Mutating a nanobody against a DUF1934 family protein

A phenylalanine on one of the target's strands anchored the site, a hydrophobic patch bordered by charged side chains. The target was a DUF1934 family protein from Pseudostreptobacillus hongkongensis, possibly a single domain of it, and the binder was a nanobody. All structures and outcomes here were computed, so every verdict on binding is a prediction, not a measurement.

Target sequence: MEIEFLNLLDNERSVHNIECLMKENKYKFSIEKDEYEISIFDNELHISRMGEISYINKHKKGKITKSNMSLKDMSFDVYIVTTKLDIDDKNINLMYNMYTDRNAINLISSFDIKIKF

Starting nanobody: EVQLVESGGGLVQPGGSLRLSCAASGRTFGIFIDGWFRQAPGQEREFVALILIGFGITDYSDSAKGRFTISRDNAKNTVYLQMNSLKPEDTGVYFCAAFRFTPEDKLYWGQGTQVTVSS

Predicted structure:
């Protein structure tokens, strides 16, 4: 599995070639100390991370979704707007923005993620 | 690339106050947690305080609660640690840290500033 992260706001890019475990609609992998799981549905993509910071991001094209993020004893909400979600047998192309507020006014990040199987 | 520069350390008598500053430059977009850690000679680096940038959420170690306050000046991209009622056991090198976790983790450290509390 190859995964490319592109930060659309500053053009910072990273590429990882990672061994993953596939079972049904799920792909499990690790980057350094953090464990990730990608769950693929017809028109949704869920990305979970277990680490010092844990979350589940739910991506539905054109929808605002909430992610509750956990760090130590604290939690906080981030709001995600998915602008592109294309999934086929070999590729995932995901674009999304993250905001501090449910009205999607206070932009904090914007990403293009490409996954090749 | 994020760069962090601490300032404001020094020598102070017990019961005194100091304000540490951490000026950040080169900060990319992302969700950041900024914090202060300290290290006494012969000890491991220990957590003091943190602030979640953009959300205003703060947390403190037990030894810092009620005496130390973390805050941020968004215009200057600078995080502060106000330290009151200082004790000799607060002596150490204080490090600023910035942690970005979306989508990948990146941890940045400053070089540290010395705080000495003694008579």
């Amino acid at each position: 599995m190859e995964i490319e992260f592109l930060n659309l706001l500053d053009n910072e890019r990273s590429v990882h070639n990672i061994e993953c475990l596939m079972k049904e609609n799920k792909y499990k992998f690790s980057i350094e100390k953090d464990e990730y799981e990608i769950s693929i549905f017809d028109n949704e993509l869920h990305i979970s991370r277990m680490g010092e910071i844990s979350y589940i991001n739910k991506h539905k094209k054109g929808k605002i979704t909430k992610s509750n993020m956990s760090l130590k004893d604290m939690s906080f909400d981030v709001y995600i707007v998915t602008t592109k979600l294309d999934i086929d047998d070999k590729n995932i192309n995901l674009m999304y923005n993250m905001y501090t507020d449910r009205n999607a006014i206070n932009l904090i990040s914007s990403f293009d993620i490409k996954i090749k199987f | 690339e994020v760069q962090l520069v601490e300032s404001g350390g020094g020598l102070v008598q017990p019961g005194g106050s100091l304000r540490l500053s951490c000026a950040a430059s080169g900060r990319t977009f992302g969700i950041f947690i900024d914090g202060w850690f300290r290290q006494a000679p012969g000890q491991e680096r220990e957590f003091v305080a943190l602030i979640l940038i953009g959300f205003g959420i703060t947390d403190y170690s037990d030894s810092a609660k009620g005496r130390f306050t973390i805050s941020r000046d968004n215009a200057k991209n600078t995080v502060y640690l106000q330290m009151n009622s200082l004790k000799p056991e607060d002596t150490g090198v204080y490090f600023c840290a910035a942690f970005r976790f979306t989508p990948e983790d990146k941890l940045y450290w400053g070089q540290g500033t010395q705080v000495t509390v003694s008579s």

Residues are numbered sequentially along each chain, not by an antibody scheme. At the start, all three binding loops (CDR1, CDR2 and CDR3) touched target Phe76. Each mutant was built on, and compared with, the best design so far, called the current lead.

1. The first mutant had arginine in place of binder Ile57, a CDR2 residue that rested on target Met74. It outperformed the starting design in silico and became the current lead. Arg57 hydrogen-bonded to the backbone of target Ser75, suggesting that a long donor suited this spot better than a short hydrophobic group.

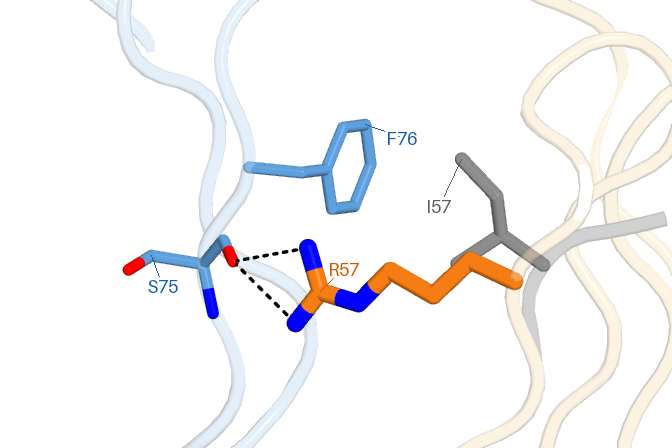
Arginine in place of Ile57 near target Ser75 and Phe76, with the old side chain gray, the new one orange and target residues blue. In every panel, a dashed line is a polar contact in that particular model; a bond that most other predictions lack is treated as absent in the text.

2. Leucine went in place of binder Gly30, a CDR1 residue with no stable target contact in the current lead. The mutant performed about equally in silico and was not kept. Leucine found no lasting partner either, so its bulk probably had nothing to bury.

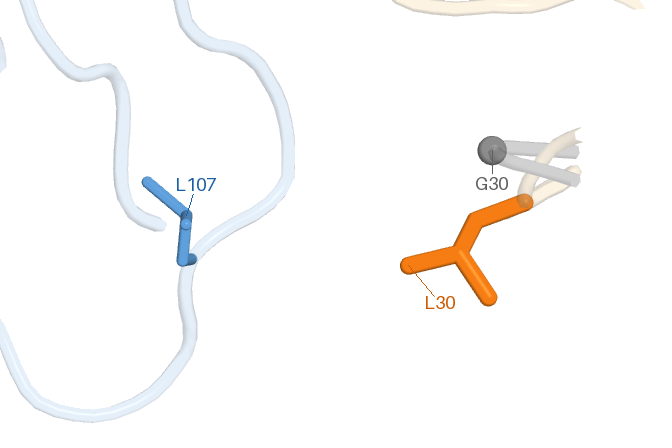
Leucine in place of Gly30, with target Leu107.

3. This mutant had glycine in place of binder Phe101, which in CDR3 now lay against target Phe76, Met98 and Ile108 and made a backbone hydrogen bond to Ser109. It roughly matched the current lead in silico and was set aside. Gly101 only grazed target Met98 and Phe111, and binder Arg57 lost its hydrogen bond. Binder Phe32 reached target Phe76, perhaps compensating for the missing ring.

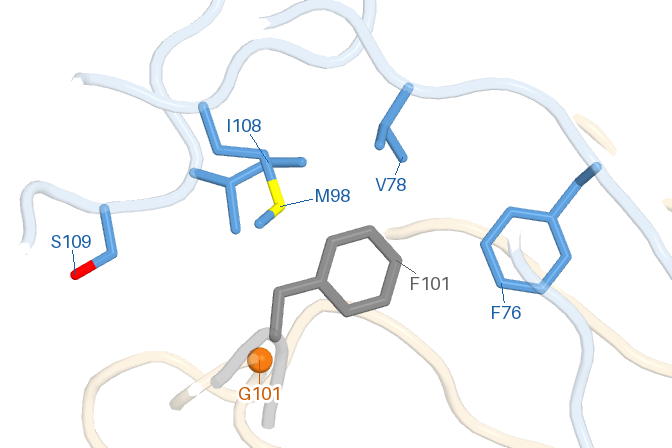
Glycine in place of Phe101, with target Phe76, Met98 and Ile108.

4. Four binder mutations came together: glutamate in place of Arg27, alanine of Phe32, lysine of Leu50 and glycine of Arg100. Both arginines had formed salt bridges with target Glu12, Arg27 also with Asp10, while Phe32 touched target Ile108 and Leu50 target Met74. The mutant underperformed severely in silico. No reliable pose emerged, though removing positive charge beside an acidic patch was one plausible cause.

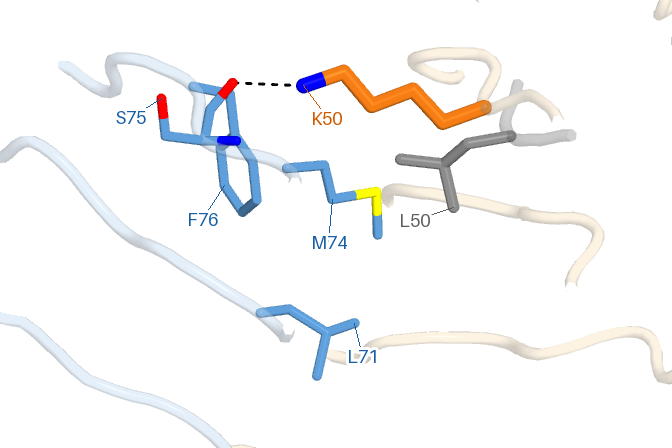
Lysine in place of Leu50, with target Leu71, Met74 and Phe76.

5. The binder received valine in place of Arg27, glutamine of Leu50, methionine of Phe101 and phenylalanine of Thr102, which had touched target Phe111. The other three had held target Asp10 and Glu12, Met74, and the Phe76 patch, respectively. In silico, the mutant underperformed. The pose shifted and Phe102 packed widely, including on target Tyr55 and Tyr96, but Val27 and Gln50 hardly reached the target, possibly offsetting that gain.

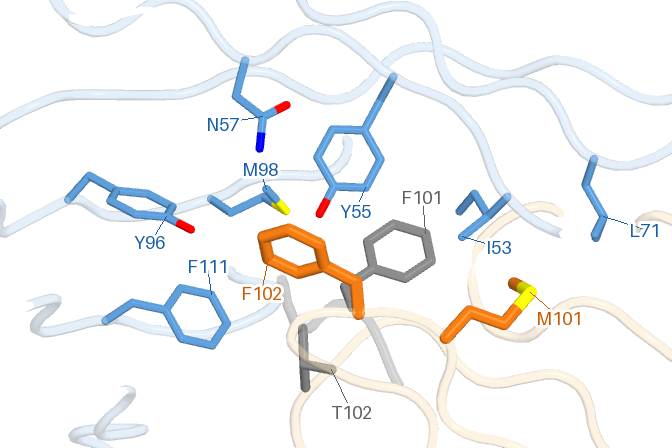
Phenylalanine in place of Thr102 and methionine of Phe101, with target Ile53, Tyr96 and Phe111.

6. Arginine went in place of binder Glu104, a CDR3 residue that lay on target Phe5 and hydrogen-bonded to Ser14 and His16. This mutant underperformed in silico. Arg104 touched target His16 and formed a salt bridge with Glu32, which in this setting apparently did not repay the lost hydrogen bonds.

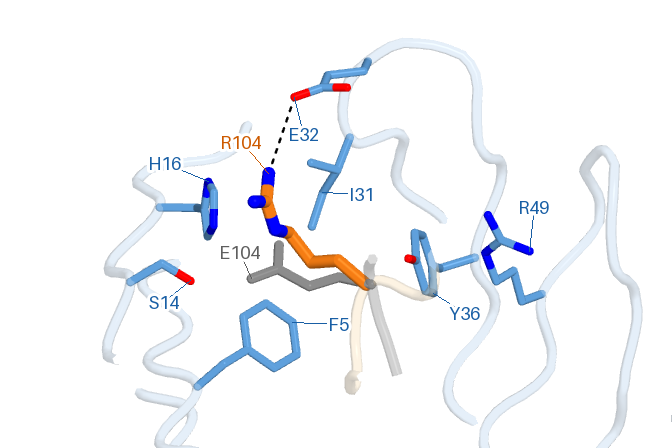
Arginine in place of Glu104, with target Ser14, His16 and Glu32.

7. This mutant had aspartate in place of binder Gly54, leucine of Phe55, isoleucine of Pro103 and phenylalanine of Leu107. Gly54's backbone had bonded to target Thr100, and Phe55 had covered Phe76, Val78 and Thr100. Pro103 had lain on target Phe5, Phe111 and Ile113, while Leu107 made only glancing contacts. The set underperformed in silico. Asp54 had no steady partner and Leu55 kept only target Thr100, so a weakened CDR2 grip may have contributed.

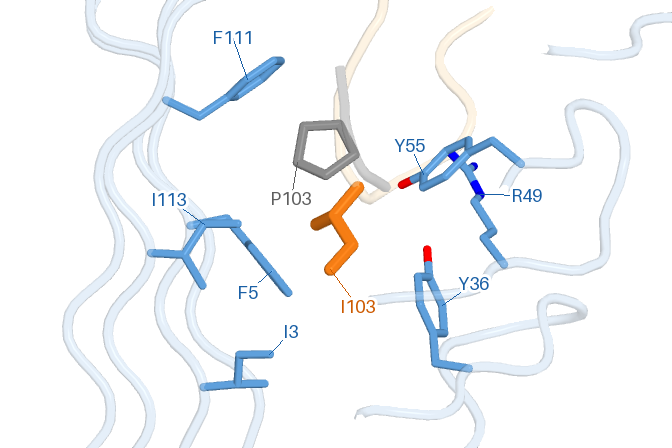
Isoleucine in place of Pro103, with target Phe5, Tyr36 and Phe111.

8. Serine went in place of binder Arg27, leucine of Gly54, tyrosine of Phe101 and proline of Glu104. The originals had made polar contacts with target Asp10 and Glu12, Thr100, Ser109, and Ser14 and His16, respectively. The mutant underperformed the current lead in silico. Tyr101 hydrogen-bonded to target Asn57 and Tyr96, but losing all those earlier bonds may have cost more.

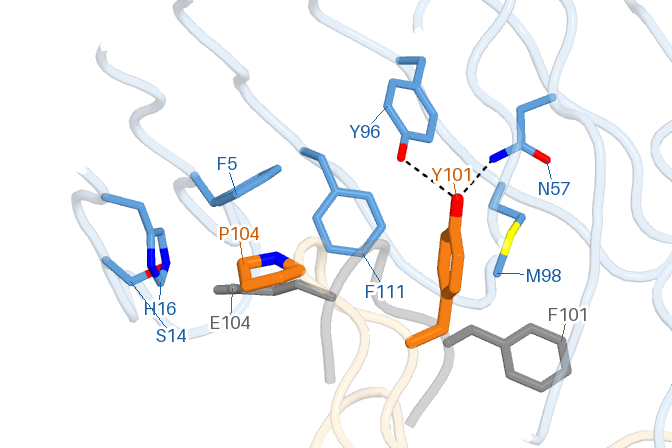
Tyrosine in place of Phe101 and proline of Glu104, with target His16, Asn57 and Tyr96.

9. Isoleucine went in place of binder Phe32, the CDR1 ring against target Ile108. In silico it underperformed. Ile32 touched both target Ile108 and Phe76, but binder Phe101 left Phe76 and binder Pro103 lost its backbone bond to target Tyr55, hinting at a disturbed CDR3.

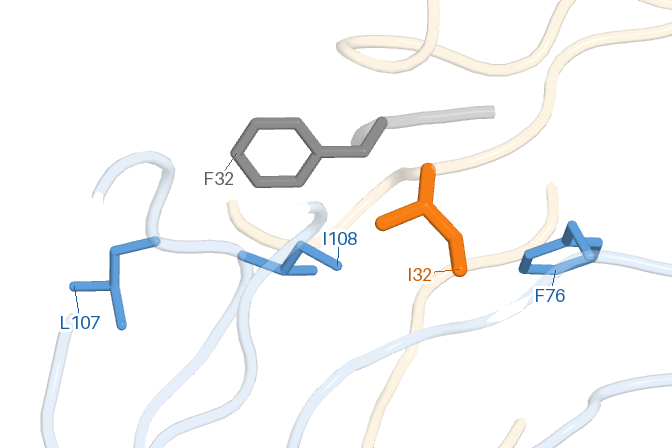
Isoleucine in place of Phe32, with target Phe76 and Ile108.

10. This mutant carried tryptophan in place of binder Phe101, which sat among target Phe76, Met98 and Ile108. It underperformed in silico. Trp101 added target Tyr55, Met69 and Phe111 but gave up Phe76 and the Ser109 bond. Since glycine had been tolerated here, awkward bulk seemed a likelier cause than lost contacts.

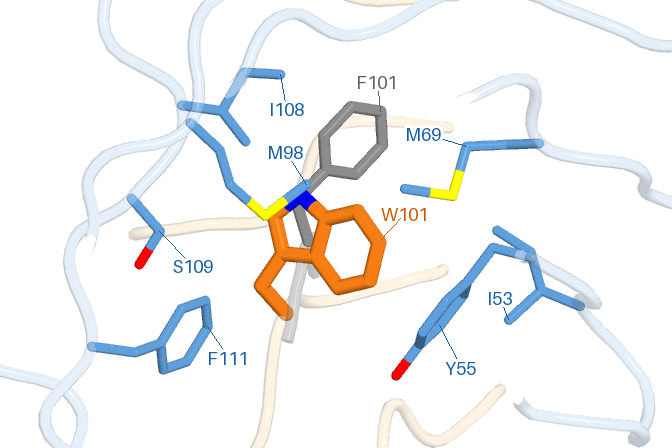
Tryptophan in place of Phe101, with target Tyr55, Met69 and Phe111.

11. The binder took tyrosine in place of Phe32, serine of Phe55, alanine of Arg100 and phenylalanine of Leu107. These had met target Ile108, Phe76, Glu12 and, faintly, Leu71, respectively. The combination underperformed in silico. Tyr32 and Phe107 packed more widely, but Ser55 and Ala100 lost touch with the target, probably a poor trade.

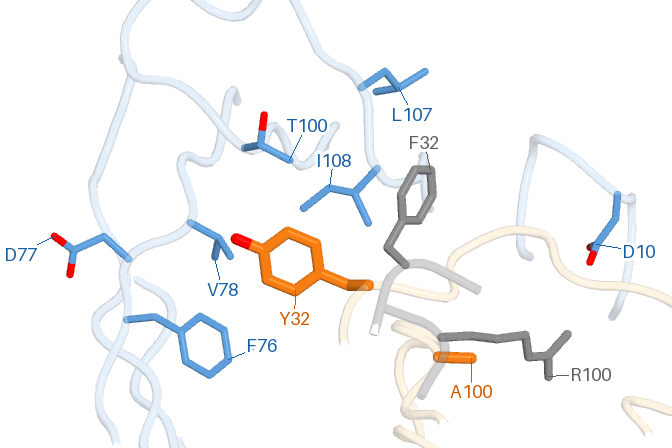
Tyrosine in place of Phe32 and alanine of Arg100, with target Phe76, Thr100 and Ile108.

12. Glutamate went in place of binder Leu50, aspartate of Phe55, tyrosine of Phe101 and tryptophan of Leu107. The first three had covered the target's patch around Met74 and Phe76, while Leu107 skimmed Glu52, Ile53 and Leu71. The mutant underperformed by a wide margin in silico and could not be placed with confidence. Two acids facing hydrophobic surface were plausible culprits, since burying charge is costly.

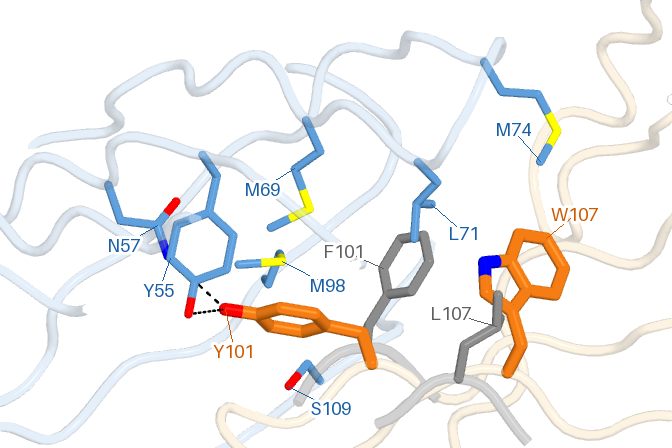
Tyrosine in place of Phe101 and tryptophan of Leu107, with target Met69, Leu71 and Met98.

13. Tryptophan went in place of binder Phe29, which leaned from CDR1 onto target Leu9. The mutant underperformed in silico. Trp29 kept that contact and added target Asp10, but binder Phe101 left target Phe76, so the larger ring may have unsettled packing elsewhere.

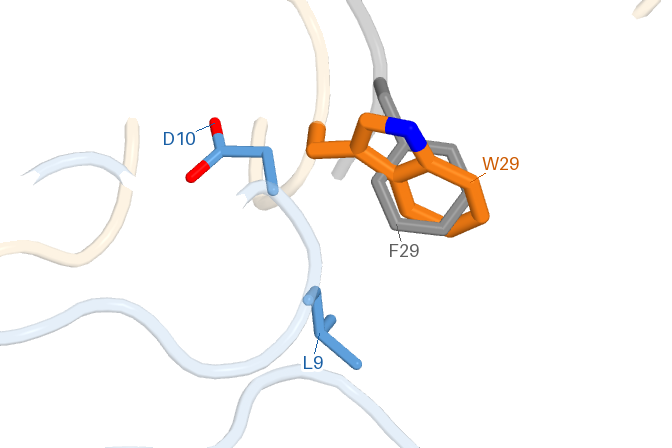
Tryptophan in place of Phe29, with target Leu9 and Asp10.

14. This mutant had tyrosine in place of both binder Phe29 and Leu52, serine of Gly54 and lysine of Phe101. Their target partners had included Leu9, Phe76, Thr100 and Met98, respectively. In silico it underperformed badly. Both tyrosines kept the old contacts, but binder Arg57 lost its hydrogen bond, and Lys101 lay among target Met69, Met98 and Ile108, likely a hostile setting for a charge.

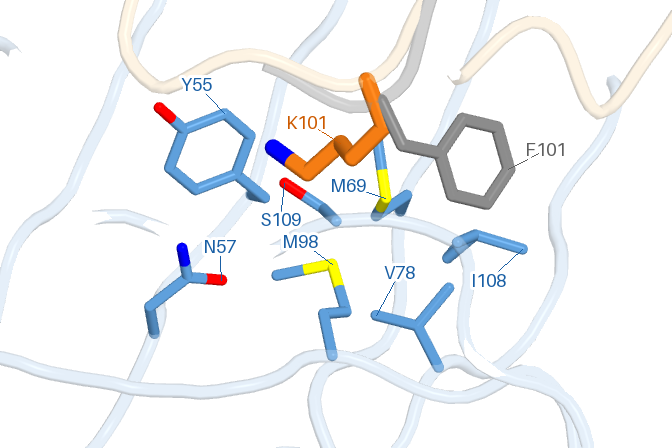
Lysine in place of Phe101, with target Met69, Met98 and Ile108.

15. Alanine went in place of binder Pro103, which packed from CDR3 against target Phe5, Phe111 and Ile113 and made a backbone bond to Tyr55. This underperformed in silico. Ala103 kept only the two target phenylalanines, suggesting that proline filled this pocket better in the existing pose.

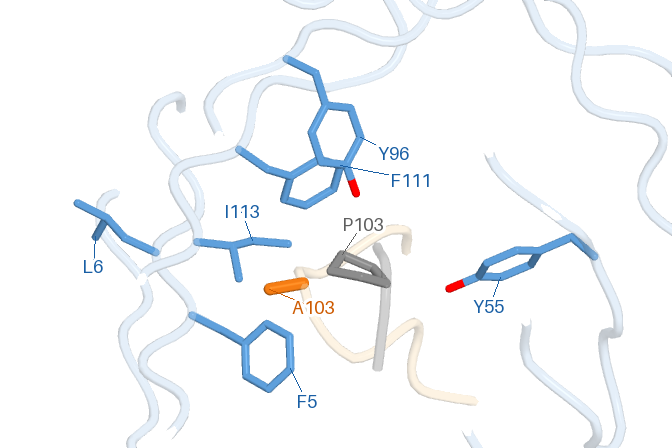
Alanine in place of Pro103, with target Phe5, Phe111 and Ile113.

16. The binder received asparagine in place of Arg27, tyrosine of both Gly54 and Phe101, and phenylalanine of Pro103. These had engaged target Asp10 and Glu12, Thr100, Phe76, and Phe5, respectively. The mutant underperformed in silico. All three new rings found packing partners, but Asn27 made no salt bridges, and crowding may have added to the cost.

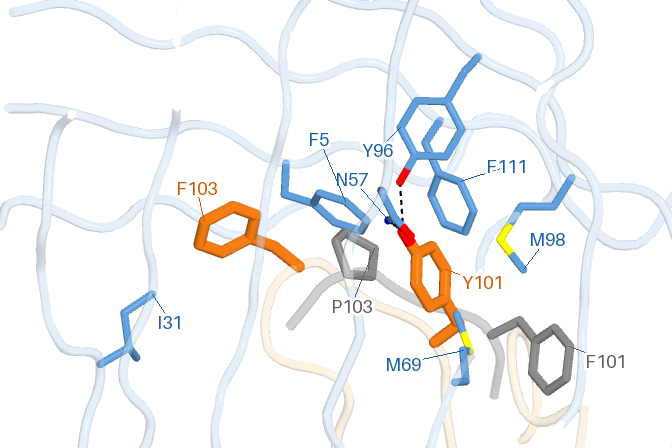
Phenylalanine in place of Pro103 and tyrosine of Phe101, with target Phe5, Asn57 and Tyr96.

17. Leucine went in place of binder Phe99, the CDR3 ring on target Ile53. In silico, this mutant underperformed. Leu99 scarcely reached that isoleucine and binder Phe101 left target Phe76, so the ring's reach probably mattered.

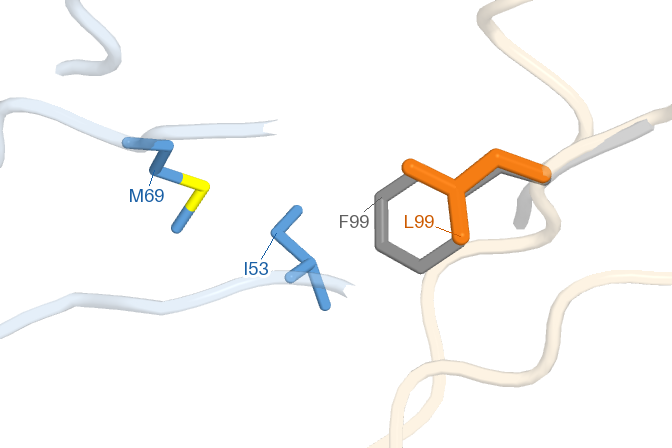
Leucine in place of Phe99, with target Ile53 and Met69.

18. This mutant had leucine in place of binder Phe32, tyrosine of both Asp59 and Arg100, and tryptophan of Glu104. Phe32 had touched target Ile108, Asp59 had brushed Met74, and the other two had bonded to Glu12 and to Ser14 and His16. It underperformed in silico. Trp104 packed broadly and Tyr59 settled on target Met74, but the polar bonds from binder positions 57, 100 and 104 vanished, perhaps outweighing those gains.

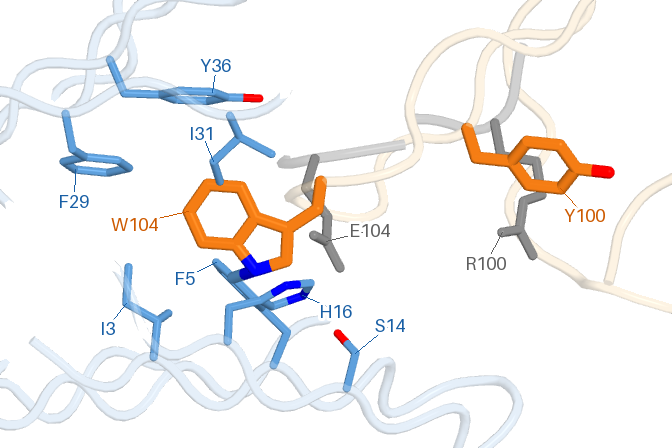
Tryptophan in place of Glu104 and tyrosine of Arg100, with target Phe5, His16 and Tyr36.

19. Tyrosine went in place of binder Leu52, alanine of Pro103, arginine of Glu104 and isoleucine of Asp105. Leu52 had touched target Phe76, Pro103 the Phe5 pocket and Glu104 Ser14 and His16, while Asp105's backbone bonded to Arg49. The mutant greatly outperformed the current lead in silico and replaced it. The pose shifted, and Ala103 lay along the target strands with a backbone bond to Glu12. Arg104 formed salt bridges with target Glu32 and Asp34 and a hydrogen bond to Tyr36, despite nearing Arg49. Ile105 kept the backbone bond and added target Met69, and Tyr52 stayed on Phe76. Because Ala103 and Arg104 had each underperformed alone, the gain probably depended on the combination and its new pose.

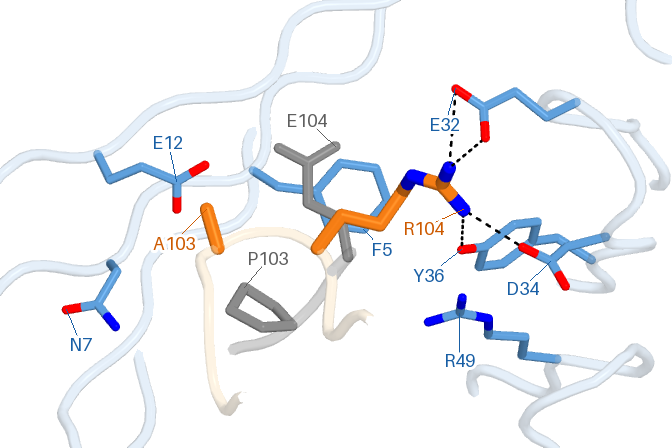
Alanine in place of Pro103 and arginine of Glu104, with target Glu12, Glu32, Asp34 and Tyr36.

Mutant 19 was the best design overall, carrying Tyr52, Arg57, Ala103, Arg104 and Ile105. It far outperformed the starting nanobody in silico, with a confidently predicted interface.

Final nanobody: EVQLVESGGGLVQPGGSLRLSCAASGRTFGIFIDGWFRQAPGQEREFVALIYIGFGRTDYSDSAKGRFTISRDNAKNTVYLQMNSLKPEDTGVYFCAAFRFTARIKLYWGQGTQVTVSS

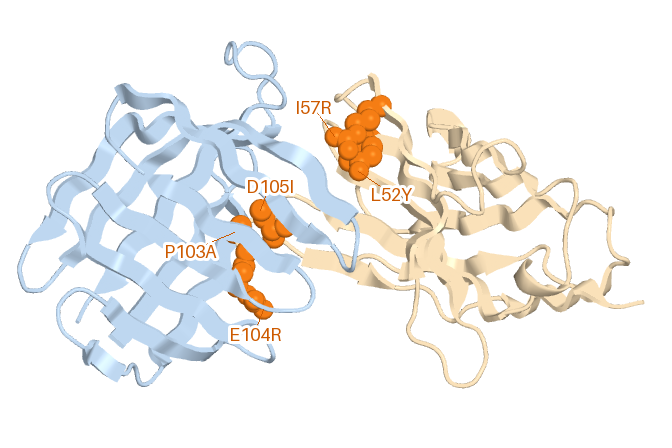
The final complex, with the target pale blue, the binder pale orange and side chains that differ from the start as orange spheres.

The predictions favored hydrophobic cover for target Phe76 and its neighbors Met74, Val78 and Ile108, supplied by binder Ile31, Ile33, Leu50, Tyr52, Phe55 and Phe101, although that last ring was dispensable in the earlier pose. They also favored an aromatic ring at binder position 99 for target Ile53, and arginine at 57 for the backbone of target Ser75. In CDR3, they preferred a small residue at 103, a positive one at 104 facing target Glu32 and Asp34, and a hydrophobic one at 105 against target Met69, taken together with Tyr52.

The predictions disfavored charge at binder positions 50, 55 and 101, though that evidence came only from combined mutations. They also disfavored tryptophan at 29 or 101, isoleucine at 32, and giving up polar bonds merely to add bulk.